The target is a cupin type-2 domain-containing protein from Dikarya, and the sequence used here may be one domain of a larger protein. The binder, a 119-residue nanobody, approaches a site made of loops and the strands beside them. No structure or outcome here is measured; both are computed, and each verdict on binding reflects a prediction of interface quality.

Target sequence: MPATSIPSILQSFTTLWSPRLVATVNDTDIKVAKLDGPFIFHAHPDSDELFYVLSGELTLEIEGADSVEMTAGDVYVVKRGVSHRPVARRAEVLMVERIGTVNTGDQPVSERTRVPEDVRGADT

Starting nanobody: QVQLVESGGGLVQAGGSLRLSCAASGSFSSDNVMGWYRQAPGKQRELVAAINDEGGTNYADSVKGRFTISRDNAKNTVYLQMNSLKPGDTAVYYCNLFDWVGNKWTEYWGQGTQVTVSS

Predicted starting complex, target first:
Amino acid sequence: MPATSIPSILQSFTTLWSPRLVATVNDTDIKVAKLDGPFIFHAHPDSDELFYVLSGELTLEIEGADSVEMTAGDVYVVKRGVSHRPVARRAEVLMVERIGTVNTGDQPVSERTRVPEDVRGADT
Amino acid sequence: QVQLVESGGGLVQAGGSLRLSCAASGSFSSDNVMGWYRQAPGKQRELVAAINDEGGTNYADSVKGRFTISRDNAKNTVYLQMNSLKPGDTAVYYCNLFDWVGNKWTEYWGQGTQVTVSS
């Protein structure tokens, strides 16, 4: 099986805040997304969430704490229960999340809620 | 400062179409995200569609396939083509601009335009 090309997947879409599921390892999903502008504050009460910046700039605003500013090559884990708001400038990110994690987390389902597009094997 | 002026709202029968426009004026960078939000009575203001200066888009699931956002960077104007309108689309539609300046996003909002879809 050939490796999945994350650059190729990112080149295949222009949508923002719409994650693509690129791999699953054990009970954990690997997703990539294009982000620009601010999102909403949310938390994942039962699971941690990793952000890895592939390009651009990402700030994770943390309720009650200093923001985390990230650029390409930076990794950060938002611990379960921590309310945060991703704020991006033309960012491409990789996310590592437990299977079933919803992008809006503990917030009600809204017009911002996304089911990630499964692109596993789409580059065949 | 930034001023946003919406136009194109009105009354339309279900199944009809409307095209909203929003012209941005004032001082802002070319690095911005423009969009449309809507608010129905008794509900929270929610995203409809957004588009950045490079043409990247974000659509609410409820409007995908029916609404199209586009922008004319030379005119600093964003458009929302609204097709196959339903009574549930009835709301005040607000134009929005997030401007990247000074390493932060500053948000601006229009006054809103009413869209009413009759059954």

Residues are numbered sequentially along each chain, with no antibody numbering scheme. In the starting model, the nanobody's CDR2 runs alongside target T14 and L16 and reaches target R114, while the neighboring framework meets target E111 and R112. Acidic residues in CDR1 and CDR2 face target R89 and R90, with target D36 close by. CDR3 lays aromatic side chains over target residues 36 to 38 and 87 to 89. Every mutation is in the nanobody, and each step is compared with the parent, meaning the best design so far.

The first step is T57N in CDR2, where the threonine forms main-chain hydrogen bonds with the backbone of target T14 and L16. The change is predicted to weaken binding. Asparagine keeps those bonds, although binder S62 loses its hydrogen bond to target E111. Threonine's branched side chain suits an extended backbone, so it may support this strand-like pairing better than asparagine does. The starting design remains the parent.

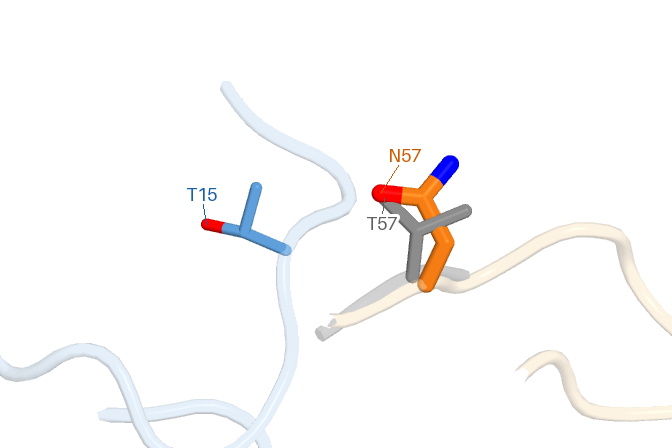
T57N is shown beside target T15, with the old side chain in gray, the new one in orange and the target in blue. Here and below, any dashes link polar atoms that lie close in one sampled model; the description keeps to bonds found in a majority of the models.

Next door, N58D changes an asparagine that rests against target L16 and hydrogen-bonds to target R114. The calculation favors it. Aspartate forms a salt bridge with R114, keeps the L16 contact and adds one with target W17. Since the two side chains are nearly the same shape, the likely gain is a negative charge placed where the arginine can use it. N58D is carried forward.

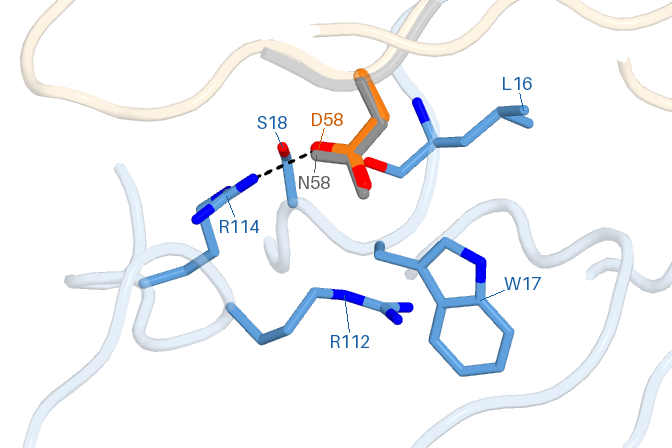
N58D is shown with target L16, W17, S18, R112 and R114.

V33R replaces a CDR1 valine that sits against target D36. This design comes out behind in the prediction. The arginine hydrogen-bonds to the backbone of D36, but forms no salt bridge with its side chain and gives up the valine's packing. A long, flexible, charged residue is probably a poor trade for a compact one in this spot, even with an acid nearby.

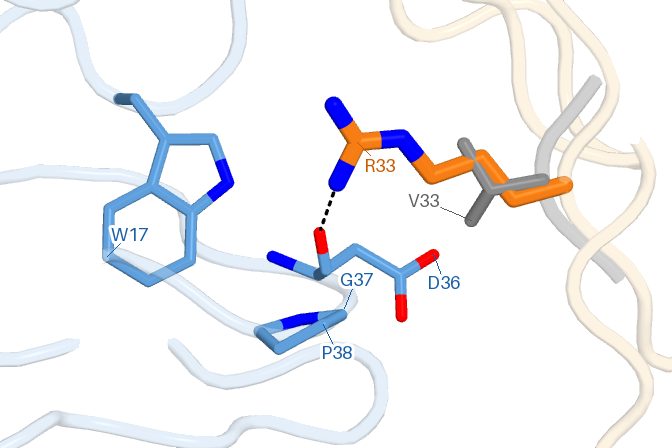
V33R is shown with target W17, D36, G37 and P38.

N52G removes a CDR2 side chain that lies against target L16 and hydrogen-bonds to target D36. Predicted binding weakens. Glycine only grazes those two residues, and binder W105 also loses contact with D36, although binder D31 gains some packing against target R89. The asparagine appears useful because it links two separate target loops, filling space on one side and offering a polar partner on the other.

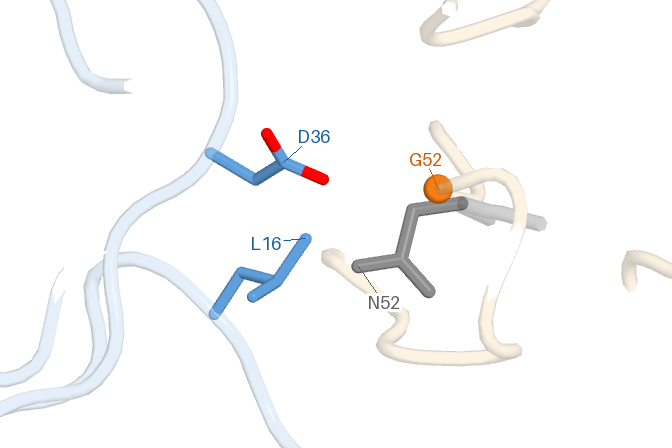
N52G is shown with target L16 and D36.

The next step combines D31W/D58M/Y59S. In the parent, D31 forms salt bridges with target R89 and R90, D58 pairs with target R114 while touching L16 and W17, and the backbone of Y59 hydrogen-bonds to R114. The combination is strongly disfavored by the calculation. The nanobody cannot be placed reliably on the target, so there are no new contacts to interpret. Removing acids from two arginine-facing positions at once is a plausible cause, but the step cannot divide the blame among its mutations.

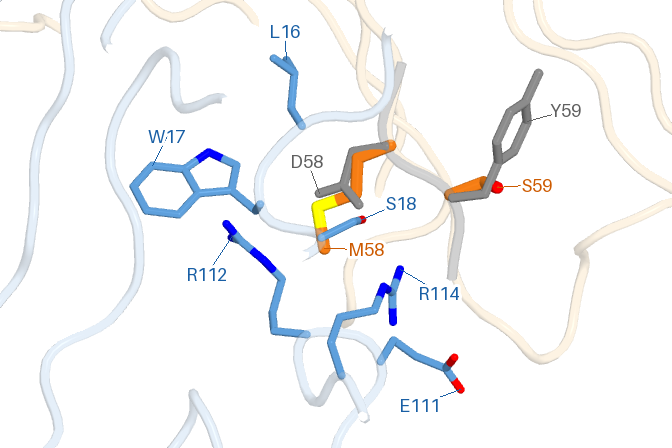
D58M/Y59S is shown with target L16, W17, S18, E111, R112 and R114.

In CDR3, F98S alters a phenylalanine that leans on target P38. It is predicted to weaken binding. Serine makes no lasting contact with the target, and binder W105 comes away from target D36. Aromatic rings fit well against proline, and a small polar side chain presumably leaves that surface uncovered.

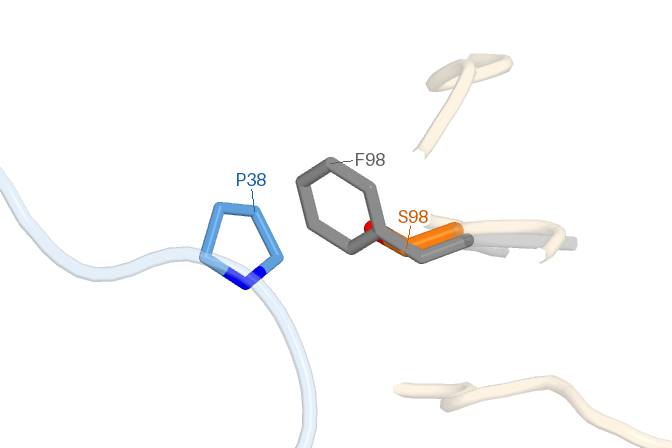
F98S is shown with target P38.

D58G takes away the side chain that contacts target L16 and W17 and forms the salt bridge to target R114. The design falls far behind the parent in the prediction. Glycine merely brushes L16 and W17, and the nanobody shifts on the target, with framework residues E46 and L47 losing their contacts to target E111 and R112. This suggests that D58 helps set the position of the whole binder, though the extra flexibility of glycine could also contribute.

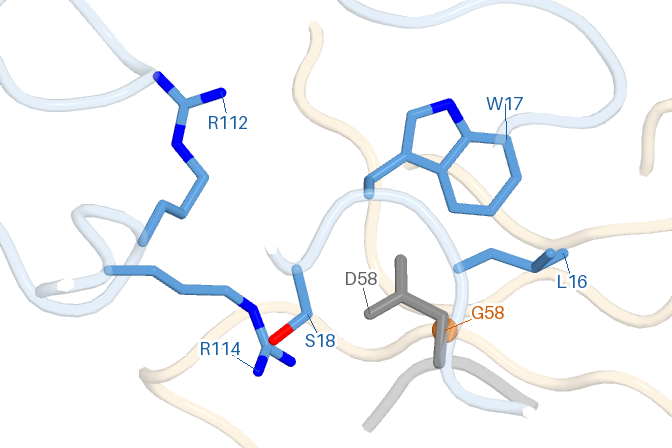
D58G is shown with target L16, W17, S18, R112 and R114.

Y59L changes a CDR2 tyrosine whose contact with the target is a backbone hydrogen bond to R114. This one is predicted to strengthen binding. Leucine makes the same bond and adds no other, so the contacts do not explain the gain. Y59L joins N58D in the parent.

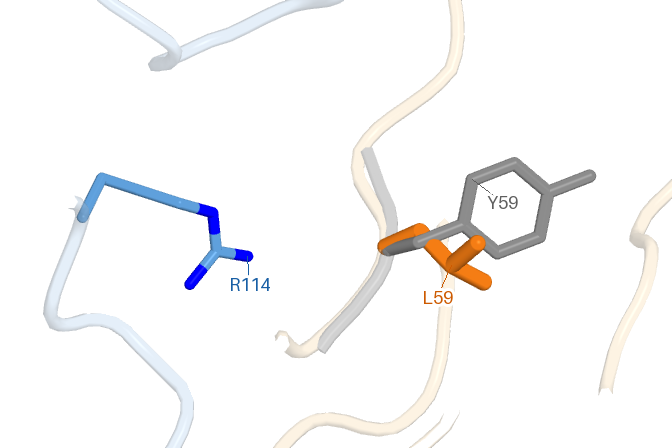
Y59L is shown with target R114.

D58M is now tried alone, replacing the aspartate that sits against target L16 and W17 and pairs with target R114. Predicted binding is much weaker. Methionine touches W17 and target R112, but loses both the salt bridge and the L16 contact. Its longer nonpolar chain apparently cannot make up for them. This mutation could account for much of the earlier triple mutant's poor showing, although the parent now differs at position 59.

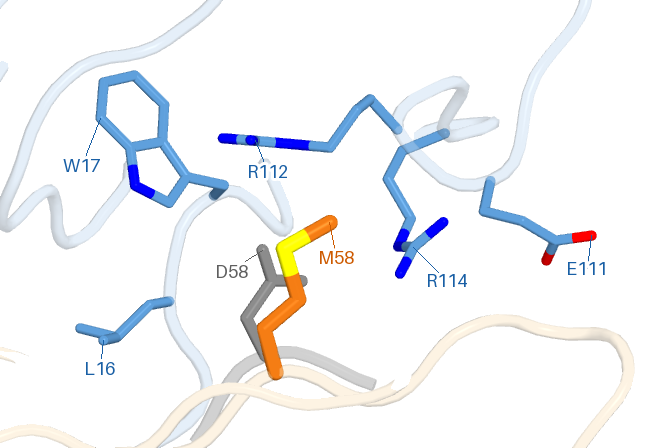
D58M is shown with target L16, W17, E111, R112 and R114.

D53G removes a CDR2 aspartate that forms a salt bridge with target R90 but also lies near the like-charged target D36. The prediction is essentially unchanged. Glycine has no consistent target contact, and binder W105 loses its packing against target D36 and R89. The lost attraction may be offset by relief from repulsion, and binder D31 and E54 are still available to R90. The parent keeps D53.

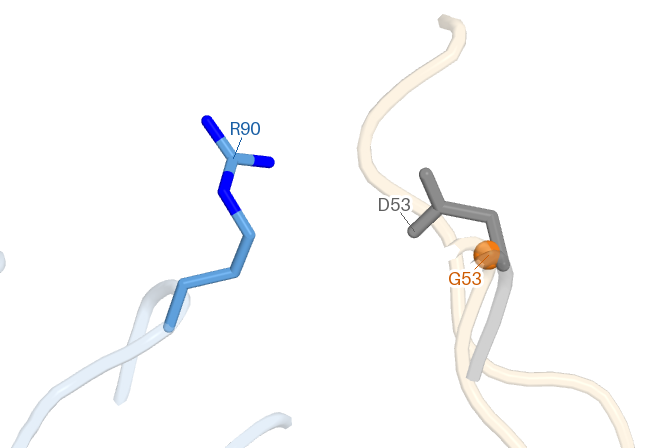
D53G is shown with target R90.

L59D puts a charge in place of the leucine whose backbone hydrogen-bonds to target R114. The calculation rates it level with the parent. The backbone bond persists and no salt bridge appears, while binder W105 loses contact with target R89. Because aspartate does about as well as leucine, the earlier gain at this position is unlikely to come from hydrophobic packing and may owe more to removing the tyrosine. L59 stays.

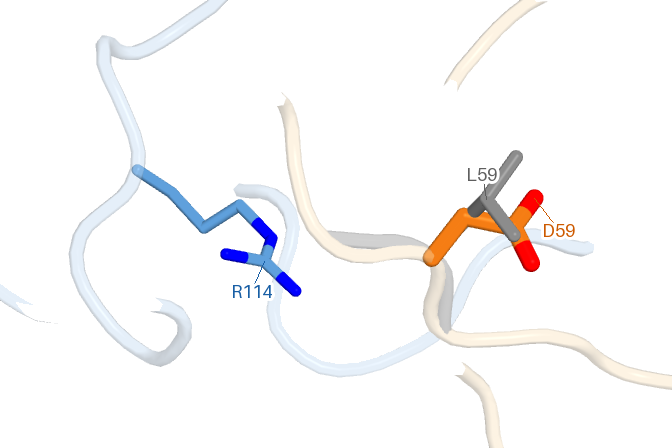
L59D is shown with target R114.

G56D/W100F/V101S changes CDR2 and CDR3 together. In the parent, G56 just skims target T14 and L16, W100 lies against target R89, and V101 has no regular target contact. The set comes out behind in the prediction. D56 now sits against T14 and L16, F100 keeps the R89 contact, and S101 stays clear of the target. Elsewhere, binder N52 loses target L16, binder L59 loses its bond to target R114, and binder W105 loses target D36. A charge against the nonpolar L16 may be unwelcome, but none of the mutations is isolated here.

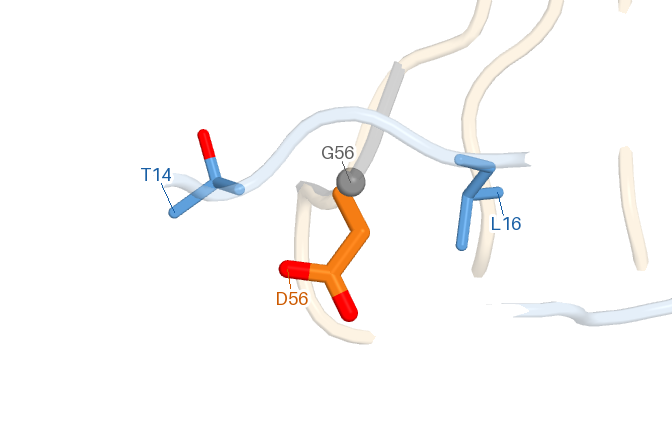
G56D is shown with target T14 and L16.

D53S/G56D/W100F repeats the changes to the glycine near target T14 and L16 and the tryptophan on target R89, this time also replacing the aspartate paired with target R90. It is disfavored by the calculation. S53 makes no dependable contact, while D56 and F100 touch the same residues as in the previous step. The bond from binder L59 to target R114 and the contact from binder W105 to target D36 are again lost. With glycine tolerated at 53, suspicion falls on the shared G56D/W100F pair, without separating the two.

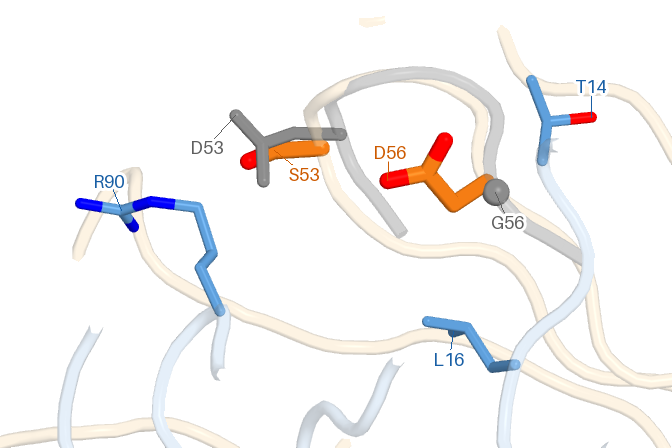
D53S/G56D is shown with target T14, L16 and R90.

In G55A/T57L/F98V, the residues replaced are a glycine at the edge of target T14, the threonine paired with the backbone of target T14 and L16, and the phenylalanine on target P38. The prediction is for weaker binding. All three replacements keep those contacts, and new ones appear between binder D61 and target E111, binder W100 and target A88, and binder W105 and target E61. Against these, binder N52, L59 and W105 lose their contacts with target L16, R114 and D36, respectively. The outcome fits the earlier preferences for T57 and F98, but cannot be assigned to either.

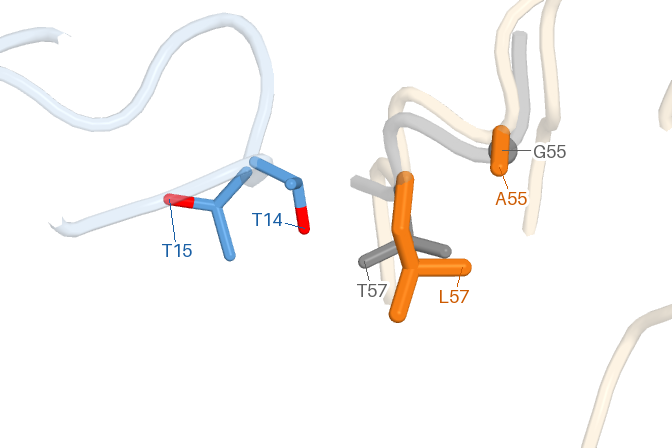
G55A/T57L is shown with target T14 and T15.

D31N neutralizes the CDR1 aspartate that forms salt bridges with target R89 and R90 and lies near target D36. The mutant trails the parent in the prediction. Asparagine touches and hydrogen-bonds to R89, but both salt bridges are gone. With shape almost unchanged, the inference is that attraction to the two arginines outweighs any repulsion from D36.

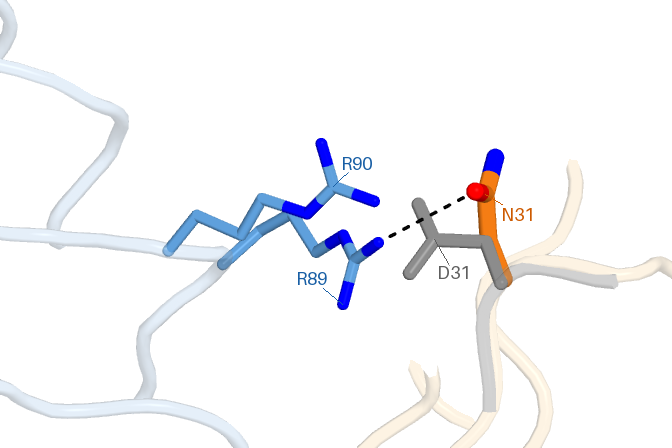
D31N is shown with target R89 and R90.

D58I substitutes a branched hydrophobic residue for the aspartate that contacts target L16, W17 and R114. It is predicted to weaken binding greatly. Isoleucine retains the packing against L16 and W17 but cannot form the salt bridge, and binder W105 loses contact with target R89. Covering the two nonpolar residues is evidently not enough. Asparagine, glycine, methionine and isoleucine all trail aspartate here, which points to the charge pair with R114 as the common factor.

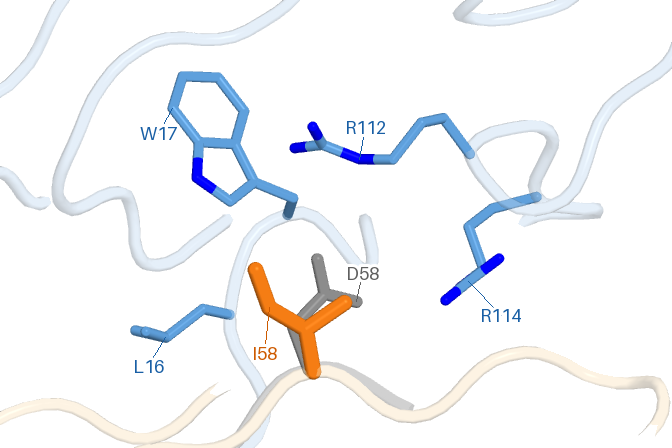
D58I is shown with target L16, W17, R112 and R114.

G56Y/W100F/K104G replaces the glycine that skims target T14 and L16, the tryptophan on target R89, and a CDR3 lysine with no persistent target contact. The combination comes out ahead in the prediction. Y56 lies across target T14, L16 and K34, F100 touches target A88 as well as R89, and G104 stays off the target. Binder N52 gains packing against target D36, and binder F98 spreads onto target G37 and V87. Meanwhile, binder W105 leaves D36 and G37, and binder E54 loses its salt bridge to target R90.

A tyrosine ring covering surface that glycine left open is an attractive explanation, particularly as W100F was disfavored when accompanied by G56D. However, K104G removes a positive charge and may let CDR3 settle differently, so no single mutation earns the credit. All three are carried forward.

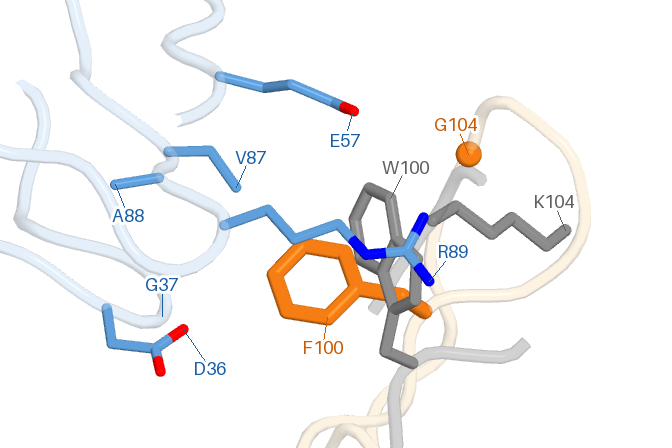
W100F/K104G is shown with target D36, G37, E57, V87, A88 and R89.

W105F shrinks the CDR3 tryptophan, which in this parent rests on target T59, E61 and V87. Predicted binding hardly changes. Phenylalanine keeps only the V87 contact, suggesting that the wider reach of the tryptophan adds little in this arrangement. The parent retains W105.

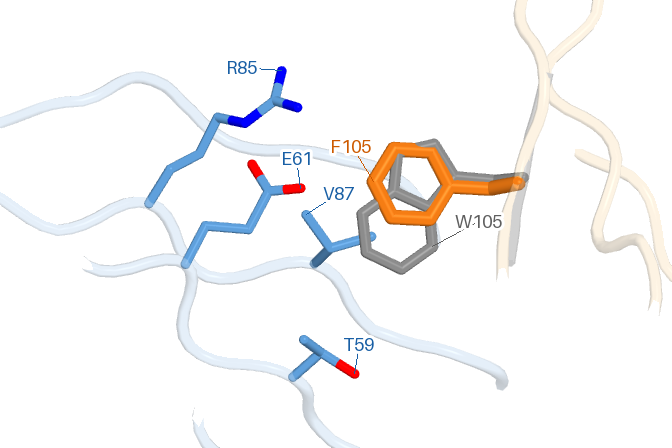
W105F is shown with target T59, E61, R85 and V87.

The best design overall carries G56Y/N58D/Y59L/W100F/K104G. It comes out far ahead of the starting nanobody in the prediction, and its interface is modelled with confidence.

Final nanobody: QVQLVESGGGLVQAGGSLRLSCAASGSFSSDNVMGWYRQAPGKQRELVAAINDEGYTDLADSVKGRFTISRDNAKNTVYLQMNSLKPGDTAVYYCNLFDFVGNGWTEYWGQGTQVTVSS

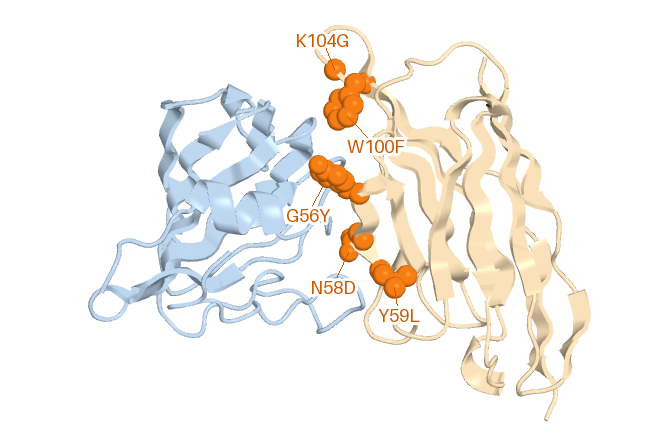
The final complex is shown with the target in pale blue, the binder in pale orange and the side chains that differ from the start as orange spheres.

Against this target, the predictions favor well-placed acids facing the arginines. The clearest case is aspartate at binder position 58, paired with target R114 and nestled against L16 and W17, followed by aspartate at 31, facing target R89 and R90. Not every acid counts equally, since D53 can become glycine at no evident cost and an aspartate at 59 brings no gain.

Around those charges, the calculation prefers threonine at binder 57 for the backbone pairing with target T14 and L16, asparagine at 52 between target L16 and D36, compact valine at 33, and phenylalanine at 98 over target P38. Leucine or aspartate serves at 59, and either tryptophan or phenylalanine at 105 beside target V87. Tyrosine at 56, phenylalanine at 100 and glycine at 104 are supported only as a set. The predictions argue against neutralizing 31 or 58, trimming 52 or 98, placing arginine at 33, and combining G56D with W100F. Above all, they disfavor trading the salt bridge to target R114 for hydrophobic contact.